Student: How does a binder grip a surface where acidic side chains, which are costly to pull out of water, sit beside a leucine and exposed loop backbone? That is the problem at this site on the bleomycin resistance protein from Pseudomonadota.

The target: MEHAAPLHATIPVLASLDLDESAAFYSGRLGFTVASRTDDYLIATRDGCELHFWLCGERHIAENTSCYARGDVRALHAEFTQRGLVLPPPVERPWGMRELYVHDPHGNLLKFGEQILTP

The starting nanobody: QVQLVESGGGLVRPGGSLRLSCAASGSILSNARMGWYRQAPGKQRELVARISPTDFIKYADSVKGRFTISRDNAKNAVYLQMNSLKPEDTAVYYCNARDYSRKVSTYWGQGTQVTVSS

A model of the two together, with the target as the first chain:
């Protein structure tokens, strides 16, 4: 059934304790491009995906914020490692996903997943 | 409660060097952006250098290549090495901490005078 007013996208909004530090991490370590930066907001993009960051005053909010992105997990692990992150290898989950987990400097959790396809 | 105590200021001739130190109470540095600001008479306080908990560093353009910020978490201290000093660097230098351990909190030291004069 088709909705009369369909959604077009959802965009994760993460909490940042320091937007300059977040911009440096996401561009330098995760290969995002900074698309917009104001005194209290940051937008980073990569591969048609978009992340937003609001300036947050409390660390526990960032530590309890996460998002999930689909992608080539093995290639992302290799890229992020080449960019200087120390990351454990991706893990295979019982629900059929291969997953990679990255914490940013403020505790936001990025989960990257791909379906494990077996012939 | 966090206290920041600066030291190392003084009078130096142009072209000289000084090393400022900022001692912090407690174990603040692992979750704090530390920085140095300066204020000359009649001017607004301005950023000189800052270093994040992940060692992301930012310098004011006027000091790039001459000043170096660093920290030593074991000594709970932050340093500013100031080389090739100019009369324009004359100011009170303040240590600043932006602590992200829980609620973001900002702390300032009382300042140390740096005077660059012949």
């Amino acid at each position: 059934m088709e909705h009369a007013a369909p959604l077009h996208a959802t965009i994760p909004v993460l909490a940042s304790l320091d937007l300059d530090e977040s911009a440096a991490f996401y561009s330098g370590r995760l290969g995002f491009t900074v698309a917009s930066r104001t005194d209290d907001y940051l937008i980073a993009t990569r591969d048609g995906c978009e992340l937003h960051f609001w300036l947050c005053g409390e660390r526990h909010i960032a530590e309890n914020t996460s998002c999930y992105a689909r992608g080539d997990v093995r290639a992302l692990h290799a890229e992020f490692t080449q960019r200087g992150l120390v990351l454990p290898p991706p893990v295979e989950r019982p629900w059929g996903m291969r997953e990679l987990y990255v914490h940013d400097p403020h505790g936001n959790l990025l989960k990257f997943g791909e379906q494990i396809l077996t012939p | 409660q966090v206290q920041l105590v600066e030291s190392g200021g003084g009078l130096v001739r142009p072209g000289g060097s000084l090393r400022l130190s900022c001692a912090a109470s407690g174990s603040i540095l692992s979750n704090a952006r530390m920085g140095w600001y300066r204020q000359a008479p009649g001017k607004q306080r301005e950023l000189v250098a800052r270093i994040s908990p992940t060692d992301f560093i930012k310098y004011a353009d006027s000091v790039k290549g001459r000043f170096t910020i660093s920290r030593d978490n074991a000594k709970n201290a932050v340093y500013l090495q100031m080389n090739s000093l100019k009369p324009e660097d004359t100011a009170v230098y303040y240590c600043n901490a932006r602590d992200y351990s829980r609620k973001v909190s900002t702390y300032w030291g009382q300042g140390t005078q740096v005077t660059v004069s012949s």

Tutor: Every structure and binding effect here is predicted by computer, not measured. Numbering runs sequentially along each chain, with no antibody scheme. In the starting model, the nanobody's three binding loops, CDR1 to CDR3, meet target Leu17, Asp18, Asp20, Glu21, Ala24 and the stretch from Gly57 to Arg59. Each mutant is built on and compared with the working design, the best so far.

Student: Mutations I28D in CDR1, I57T in CDR2 and T106N in CDR3 replace residues with no steady target contact. Does this mutant hold on more tightly?

Tutor: Seemingly not; its predicted grip loosens, and it has no reliable pose. Contacts don't explain that, so the starting design stays.

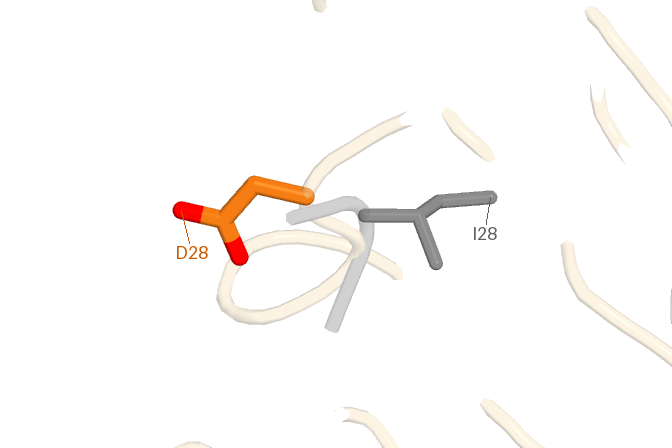
I28D overlaid on the earlier pose, with no target residue near enough to draw; close-ups show old side chains gray, new ones orange and target residues blue. Here and below, any dashes link polar atoms that lie close in one sampled model; the description keeps to bonds found in a majority of the models.

Student: What would you expect from F56W, Y100W and S101N? In CDR2, Phe56 lies against target Asp20 and Ala24. In CDR3, Tyr100 rests on target Leu17 and hydrogen-bonds to Asp18 and Arg59, which the binder's Ser101 grazes.

Tutor: Expect much weaker binding, with no dependable pose. Two tryptophans may crowd the interface, though no mutation is tested separately.

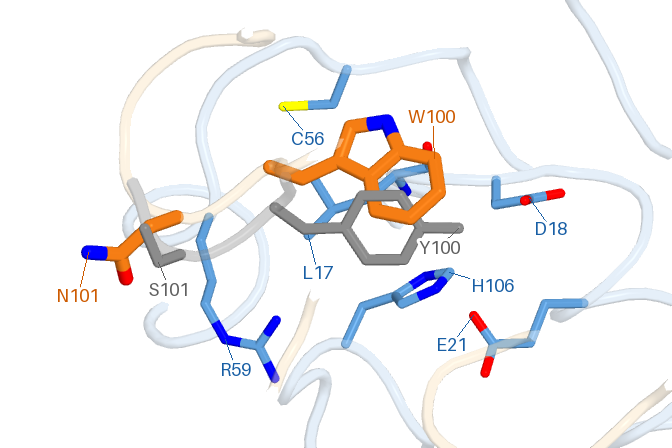
Y100W and S101N overlaid on the earlier pose, by target Leu17, Asp18 and Arg59.

Student: What is the expected affinity change for I57E, K103P and T106D? Of the three, only CDR3's Lys103 steadily touches the target, at Glu58.

Tutor: A predicted decrease, and the pose is uncertain. Adding two acids and removing a lysine plausibly suits an acidic site poorly, and proline may distort the loop.

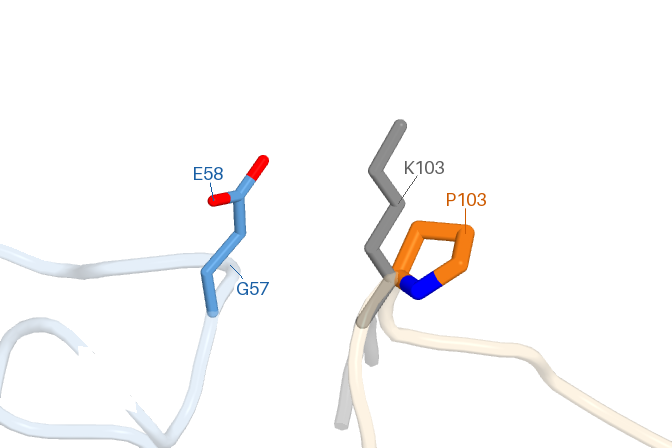
K103P overlaid on the earlier pose, by target Gly57 and Glu58.

Student: Give a verdict on T54S with V104I. In CDR2, Thr54 hydrogen-bonds to target Glu21 and touches Pro105. In CDR3, Val104 sits on target Leu17 and pairs backbones with Gly57.

Tutor: Tighter, as modelled, and this becomes the working design. Oddly, both new residues only brush the target, and some hydrogen bonds vanish. However, binder Arg50 gains a salt bridge to target Asp18, Phe56 reaches target Glu21, and Tyr100 pairs backbones with target Arg59. The benefit may come from a slight reseating.

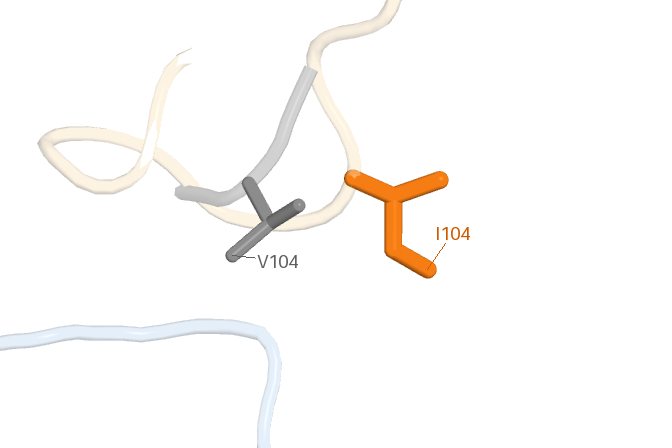
V104I, with the old binder overlaid on the new pose and no target residue near enough to draw.

Student: Briefly, what do R50K, F56Y and R102G do to binding? Arg50 in CDR2 bridges target Asp18 and Asp20, Phe56 covers target Asp20, Glu21 and Ala24, and Arg102 in CDR3 skims target Gly57.

Tutor: They improve it in the prediction, so all three carry forward. Lys50 keeps both salt bridges and nestles against target Asp20, while Tyr56 covers the same patch. Gly102 contacts little, but its flexibility may help the loop settle: binder Ile104 now pairs backbones with target Gly57, although Tyr100 loses its pairing.

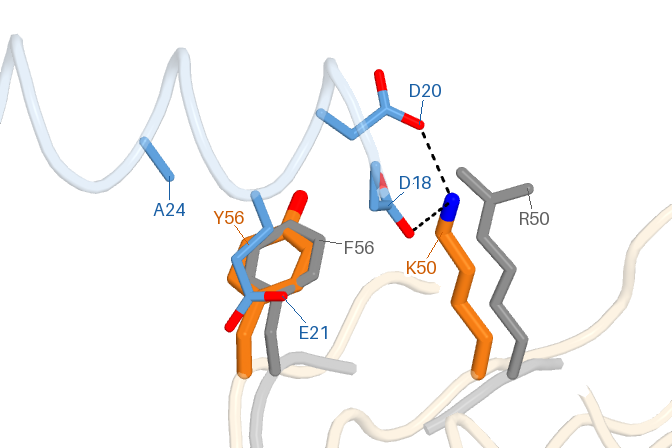
F56Y and R50K by target Asp18, Asp20, Glu21 and Ala24.

Student: Are S54A, Y56L and Y100R harmful or helpful? Ser54 grazes target Glu21 and Pro105, Tyr56 covers the helical patch around target Ala24, and Tyr100 leans on target Leu17 and Arg59.

Tutor: Very harmful, the prediction suggests, and no clear pose emerges. Leucine may cover the helix less well than a flat ring, but any of the three could be responsible.

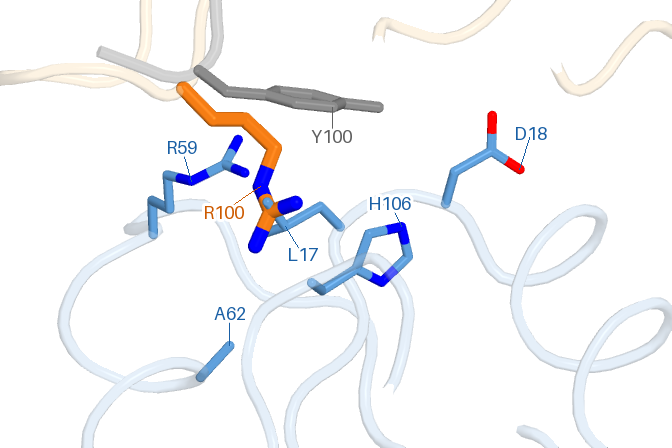
Y100R overlaid on the earlier pose, by target Leu17, Asp18 and Arg59.

Student: In CDR1, Arg33 forms a salt bridge with target Asp18. Tyr100 still leans on target Leu17 and Arg59, and Lys103 on Glu58. Do R33Y, Y100S and K103Y tighten the hold?

Tutor: Seemingly not; the modelled grip loosens. Yet Tyr33 hydrogen-bonds to target Glu21 and His106, Ser100 to target Arg59, and Tyr103 still meets target Glu58. Binder Arg98 even picks up target Asp18. Perhaps these bonds cannot repay the loss of two positive charges and the packing of position 100 on target Leu17.

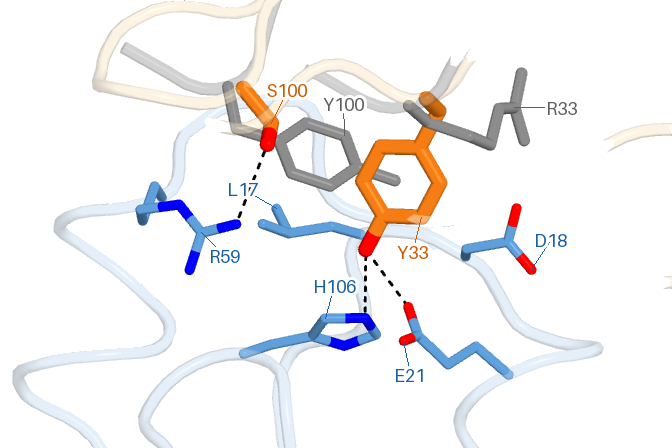
R33Y and Y100S by target Leu17, Asp18, Glu21, Arg59 and His106.

Student: What should I expect from K50R, G102D and T106S? Lys50 bridges target Asp18 and Asp20, Gly102 brushes target Glu58 and Arg59, and Thr106 has no steady partner.

Tutor: Much weaker binding, likely, without a trustworthy pose. Arginine made those bridges earlier, so I suspect Asp102, which brings negative charge near target Glu58.

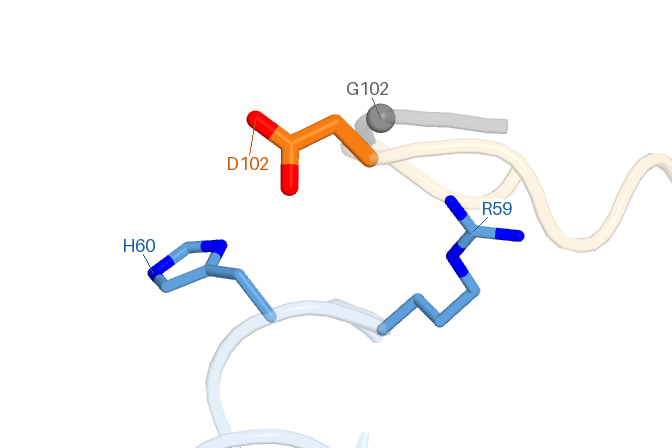
G102D by target Arg59 and His60.

Student: What affinity change is expected for R33M, Y56F and Y100R? Arg33 pairs with target Asp18, Tyr56 covers the helical patch, and Tyr100 rests on target Leu17 and Arg59.

Tutor: A predicted increase, giving a new working design. Met33 lies against target Asp18, whose charge is now also met by binder Arg98, and Phe56 keeps the helix covered. Arg100 touches target Leu17, forms a salt bridge with Glu21 and hydrogen-bonds to Arg59 through backbone. Its long stem and charged tip seem to suit this mixed surface, so the earlier loss with Y100R probably depended on the accompanying residues.

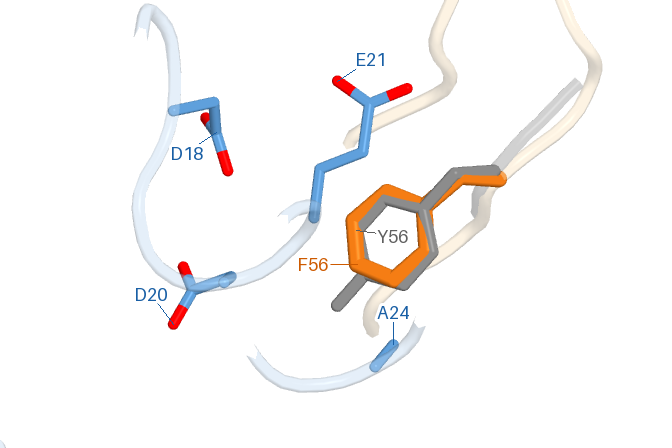
Y56F by target Asp18, Asp20, Glu21 and Ala24.

Student: Tighter, looser or the same with K58R and S101D? Lys58 in CDR2 has a salt bridge to target Asp20, and Ser101 just reaches target Arg59.

Tutor: Far looser by prediction, with the pose unresolved. Arginine preserves the charge but may fit differently, and aspartate may be repelled by the site's acids.

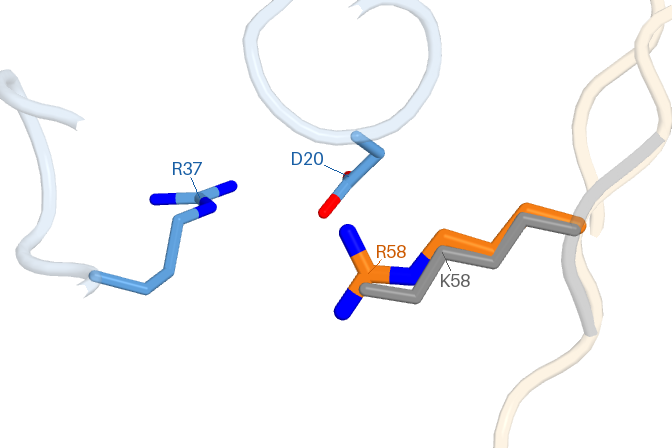
K58R overlaid on the earlier pose, by target Asp20 and Arg37.

Student: In short, how do N31K, K50N and R100E affect binding? Asn31 in CDR1 hydrogen-bonds to target Arg59, Lys50 bridges target Asp18 and Asp20, and Arg100 bridges target Glu21.

Tutor: They sharply impair predicted binding and leave no credible pose. The likely reason is charge: the partners of three target acids disappear, and Lys31 would face the target's positive Arg59.

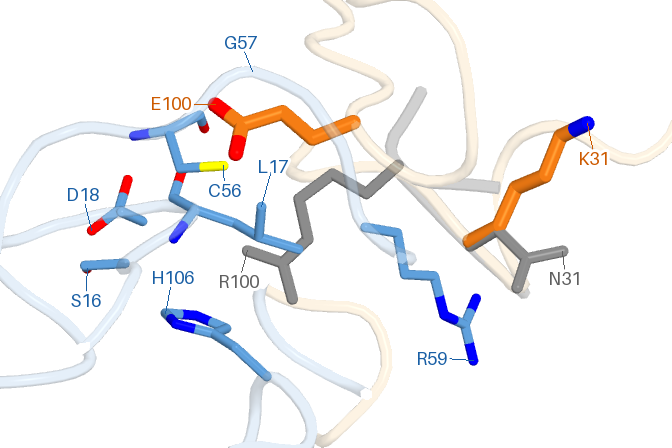
R100E and N31K overlaid on the earlier pose, by target Leu17, Asp18 and Arg59.

Student: Do K50R, R100Y and I104V harm or help? Lys50 and Arg100 hold those same acids, while Ile104 now sits on target Leu17 and Gly57.

Tutor: They apparently do great harm in the model, which finds no firm pose. All three restore starting residues, so context seems to matter. With Arg33 already gone, losing Arg100 may leave too little positive charge.

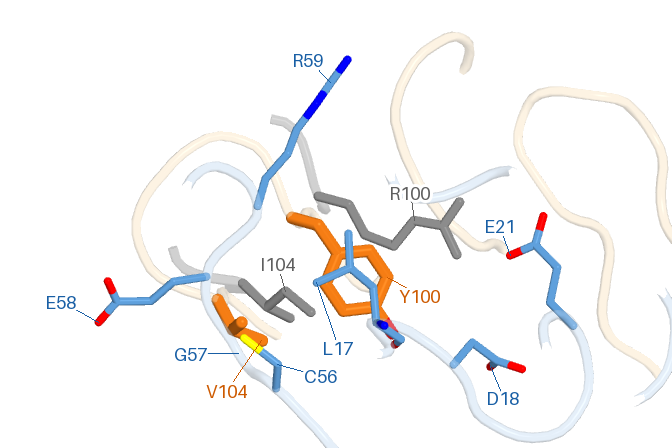
R100Y and I104V overlaid on the earlier pose, by target Leu17, Glu21 and Gly57.

Student: Ser54 skims target Glu21, Phe56 covers the helical patch, and Ser101 grazes target Arg59. Does a mutant with S54G, F56Y and S101D hold more tightly?

Tutor: Seemingly not; its computed grip loosens greatly and its placement is unclear. Tyr56 was accepted before, which points toward the added acid or a floppier CDR2.

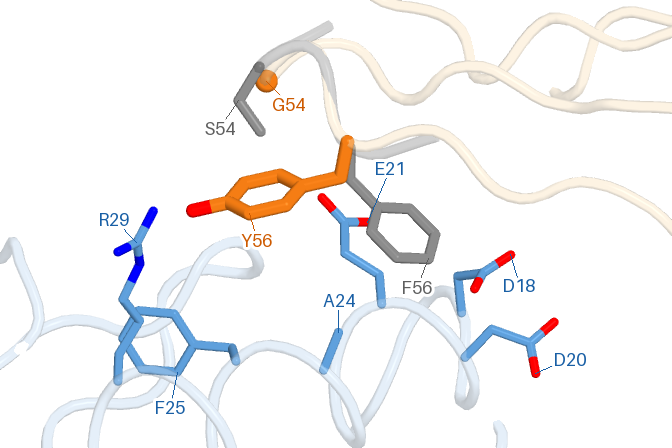
F56Y and S54G overlaid on the earlier pose, by target Asp20, Glu21 and Ala24.

Student: What would you expect of N31V with R100S? Both old residues hydrogen-bond to target Arg59, and Arg100 also engages target Leu17 and Glu21.

Tutor: Expect far weaker binding. The modelled nanobody adopts a different pose, with Val31 against target Val91 and Tyr101, and Ser100 bonded to target Lys111. Presumably the lost contacts helped fix the original orientation.

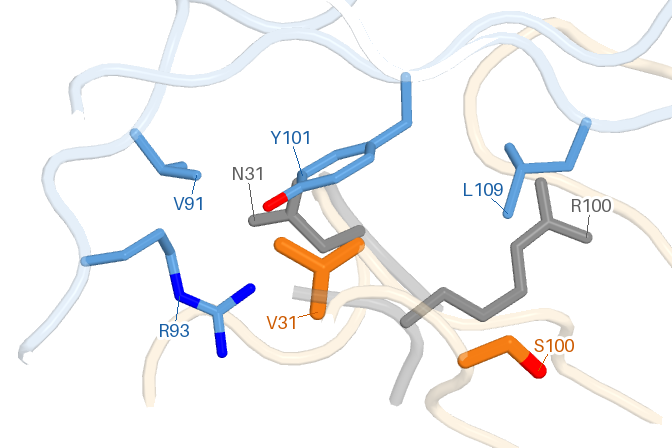
R100S and N31V, with the old binder overlaid on the new pose, by target Val91 and Tyr101.

Student: How should affinity change with S101E, G102T and K103E? Ser101 brushes target Arg59, Gly102 now pairs backbones with it, and Lys103 lies along target Glu58.

Tutor: A large predicted decrease, with no convincing pose. Two glutamates near target Glu58 probably repel it, and threonine may restrict the turn.

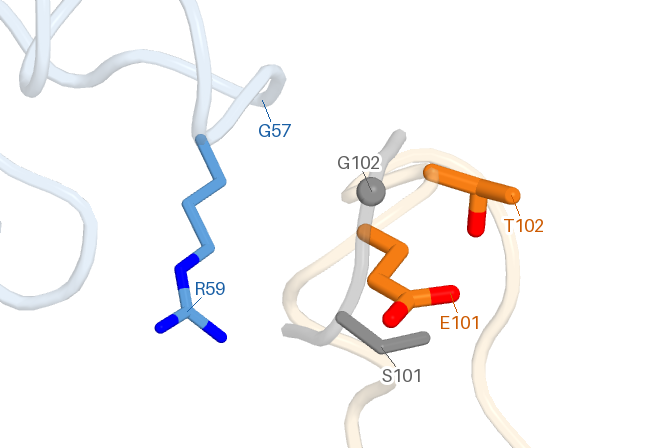
S101E and G102T overlaid on the earlier pose, by target Gly57 and Arg59.

Student: Your verdict on R100M, S101E and G102Y? All three old residues contact target Arg59, and Arg100 also meets target Leu17 and Glu21.

Tutor: Much looser, as computed, and the pose is doubtful. Methionine can mimic arginine's stem but cannot form its salt bridge. The added acid or bulky tyrosine could contribute too.

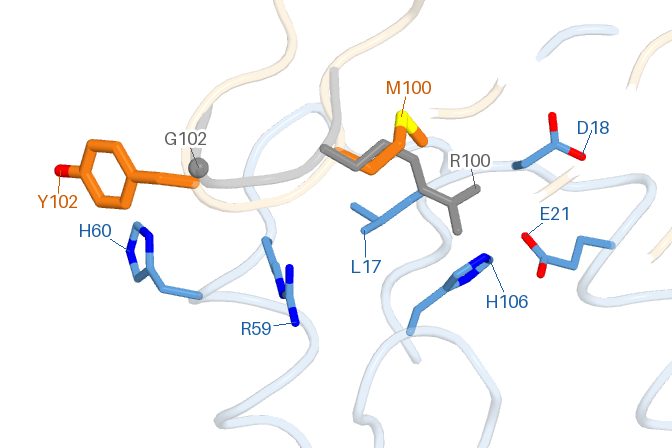
R100M and G102Y overlaid on the earlier pose, by target Leu17, Glu21 and Arg59.

Student: And R100M with S101E, briefly? They replace the same partners of target Glu21 and Arg59 but leave Gly102 alone.

Tutor: They severely impair modelled binding, again without a settled pose. So the loss doesn't require Tyr102. This pair suffices, probably by making the loop more negative.

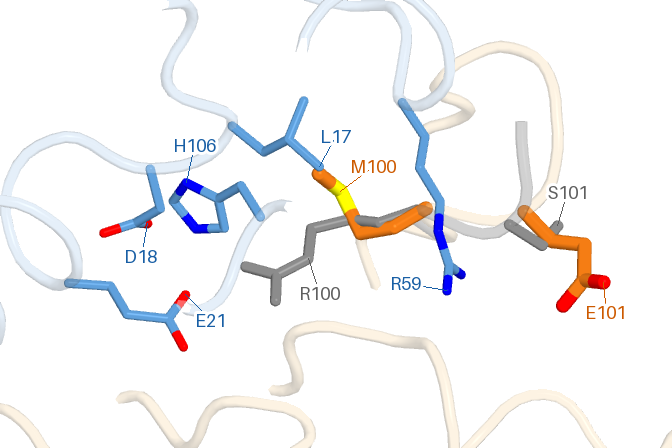
R100M and S101E overlaid on the earlier pose, by target Leu17, Glu21 and Arg59.

Student: Are R98K, S101N and I104L harmful or helpful? In CDR3, Arg98 bonds to target Asp18 and the Leu17 backbone, Ser101 grazes target Arg59, and Ile104 rests on target Leu17 and Gly57.

Tutor: Very harmful, according to the prediction. Lys98 and Leu104 lose steady contact, Asn101 still only grazes, and binder Arg100 gives up target Glu21. Lysine lacks arginine's forked tip and leucine branches differently, so shape appears to matter alongside charge and greasiness.

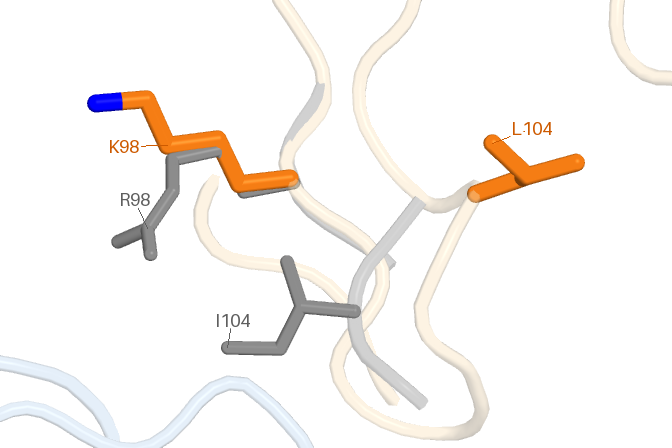
I104L and R98K, with the old binder overlaid on the new pose and no target residue near enough to draw.

Student: Which design comes out best overall?

Tutor: The working design carrying R33M, R50K, T54S, Y100R, R102G and V104I. Its predicted binding is far better than the start's, though the modelled interface is only moderately certain.

Its sequence: QVQLVESGGGLVRPGGSLRLSCAASGSILSNAMMGWYRQAPGKQRELVAKISPSDFIKYADSVKGRFTISRDNAKNAVYLQMNSLKPEDTAVYYCNARDRSGKISTYWGQGTQVTVSS

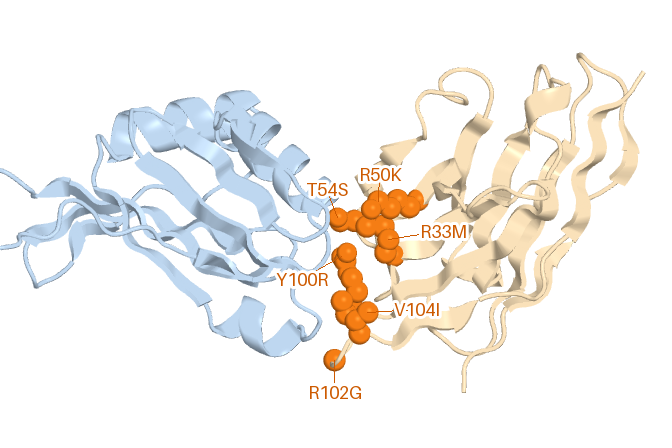
The final complex, with the target pale blue, the binder pale orange and side chains that differ from the start as orange spheres.

Student: So what does this target want from a binder?

Tutor: The predictions favor well-placed positive charges: binder Lys50 for target Asp18 and Asp20, Lys58 for target Asp20, Arg98 for target Asp18, and Arg100 for target Glu21. With those present, position 33 can be a neutral methionine. They also favor phenylalanine or tyrosine at 56 across the target helix, Ile104 on target Leu17, and Lys103 along target Glu58. Binder Gly102 and Ile104 pair with the target loop's backbone, while Asn31 and Ser52 hydrogen-bond to target Arg59 and Glu21 respectively.

Mutations always came in groups, so individual roles remain inferences. Still, the predictions argue against adding acids, especially in CDR3, against replacing Arg100 or the small Ser101, and against assuming that a similar side chain will fit the same way.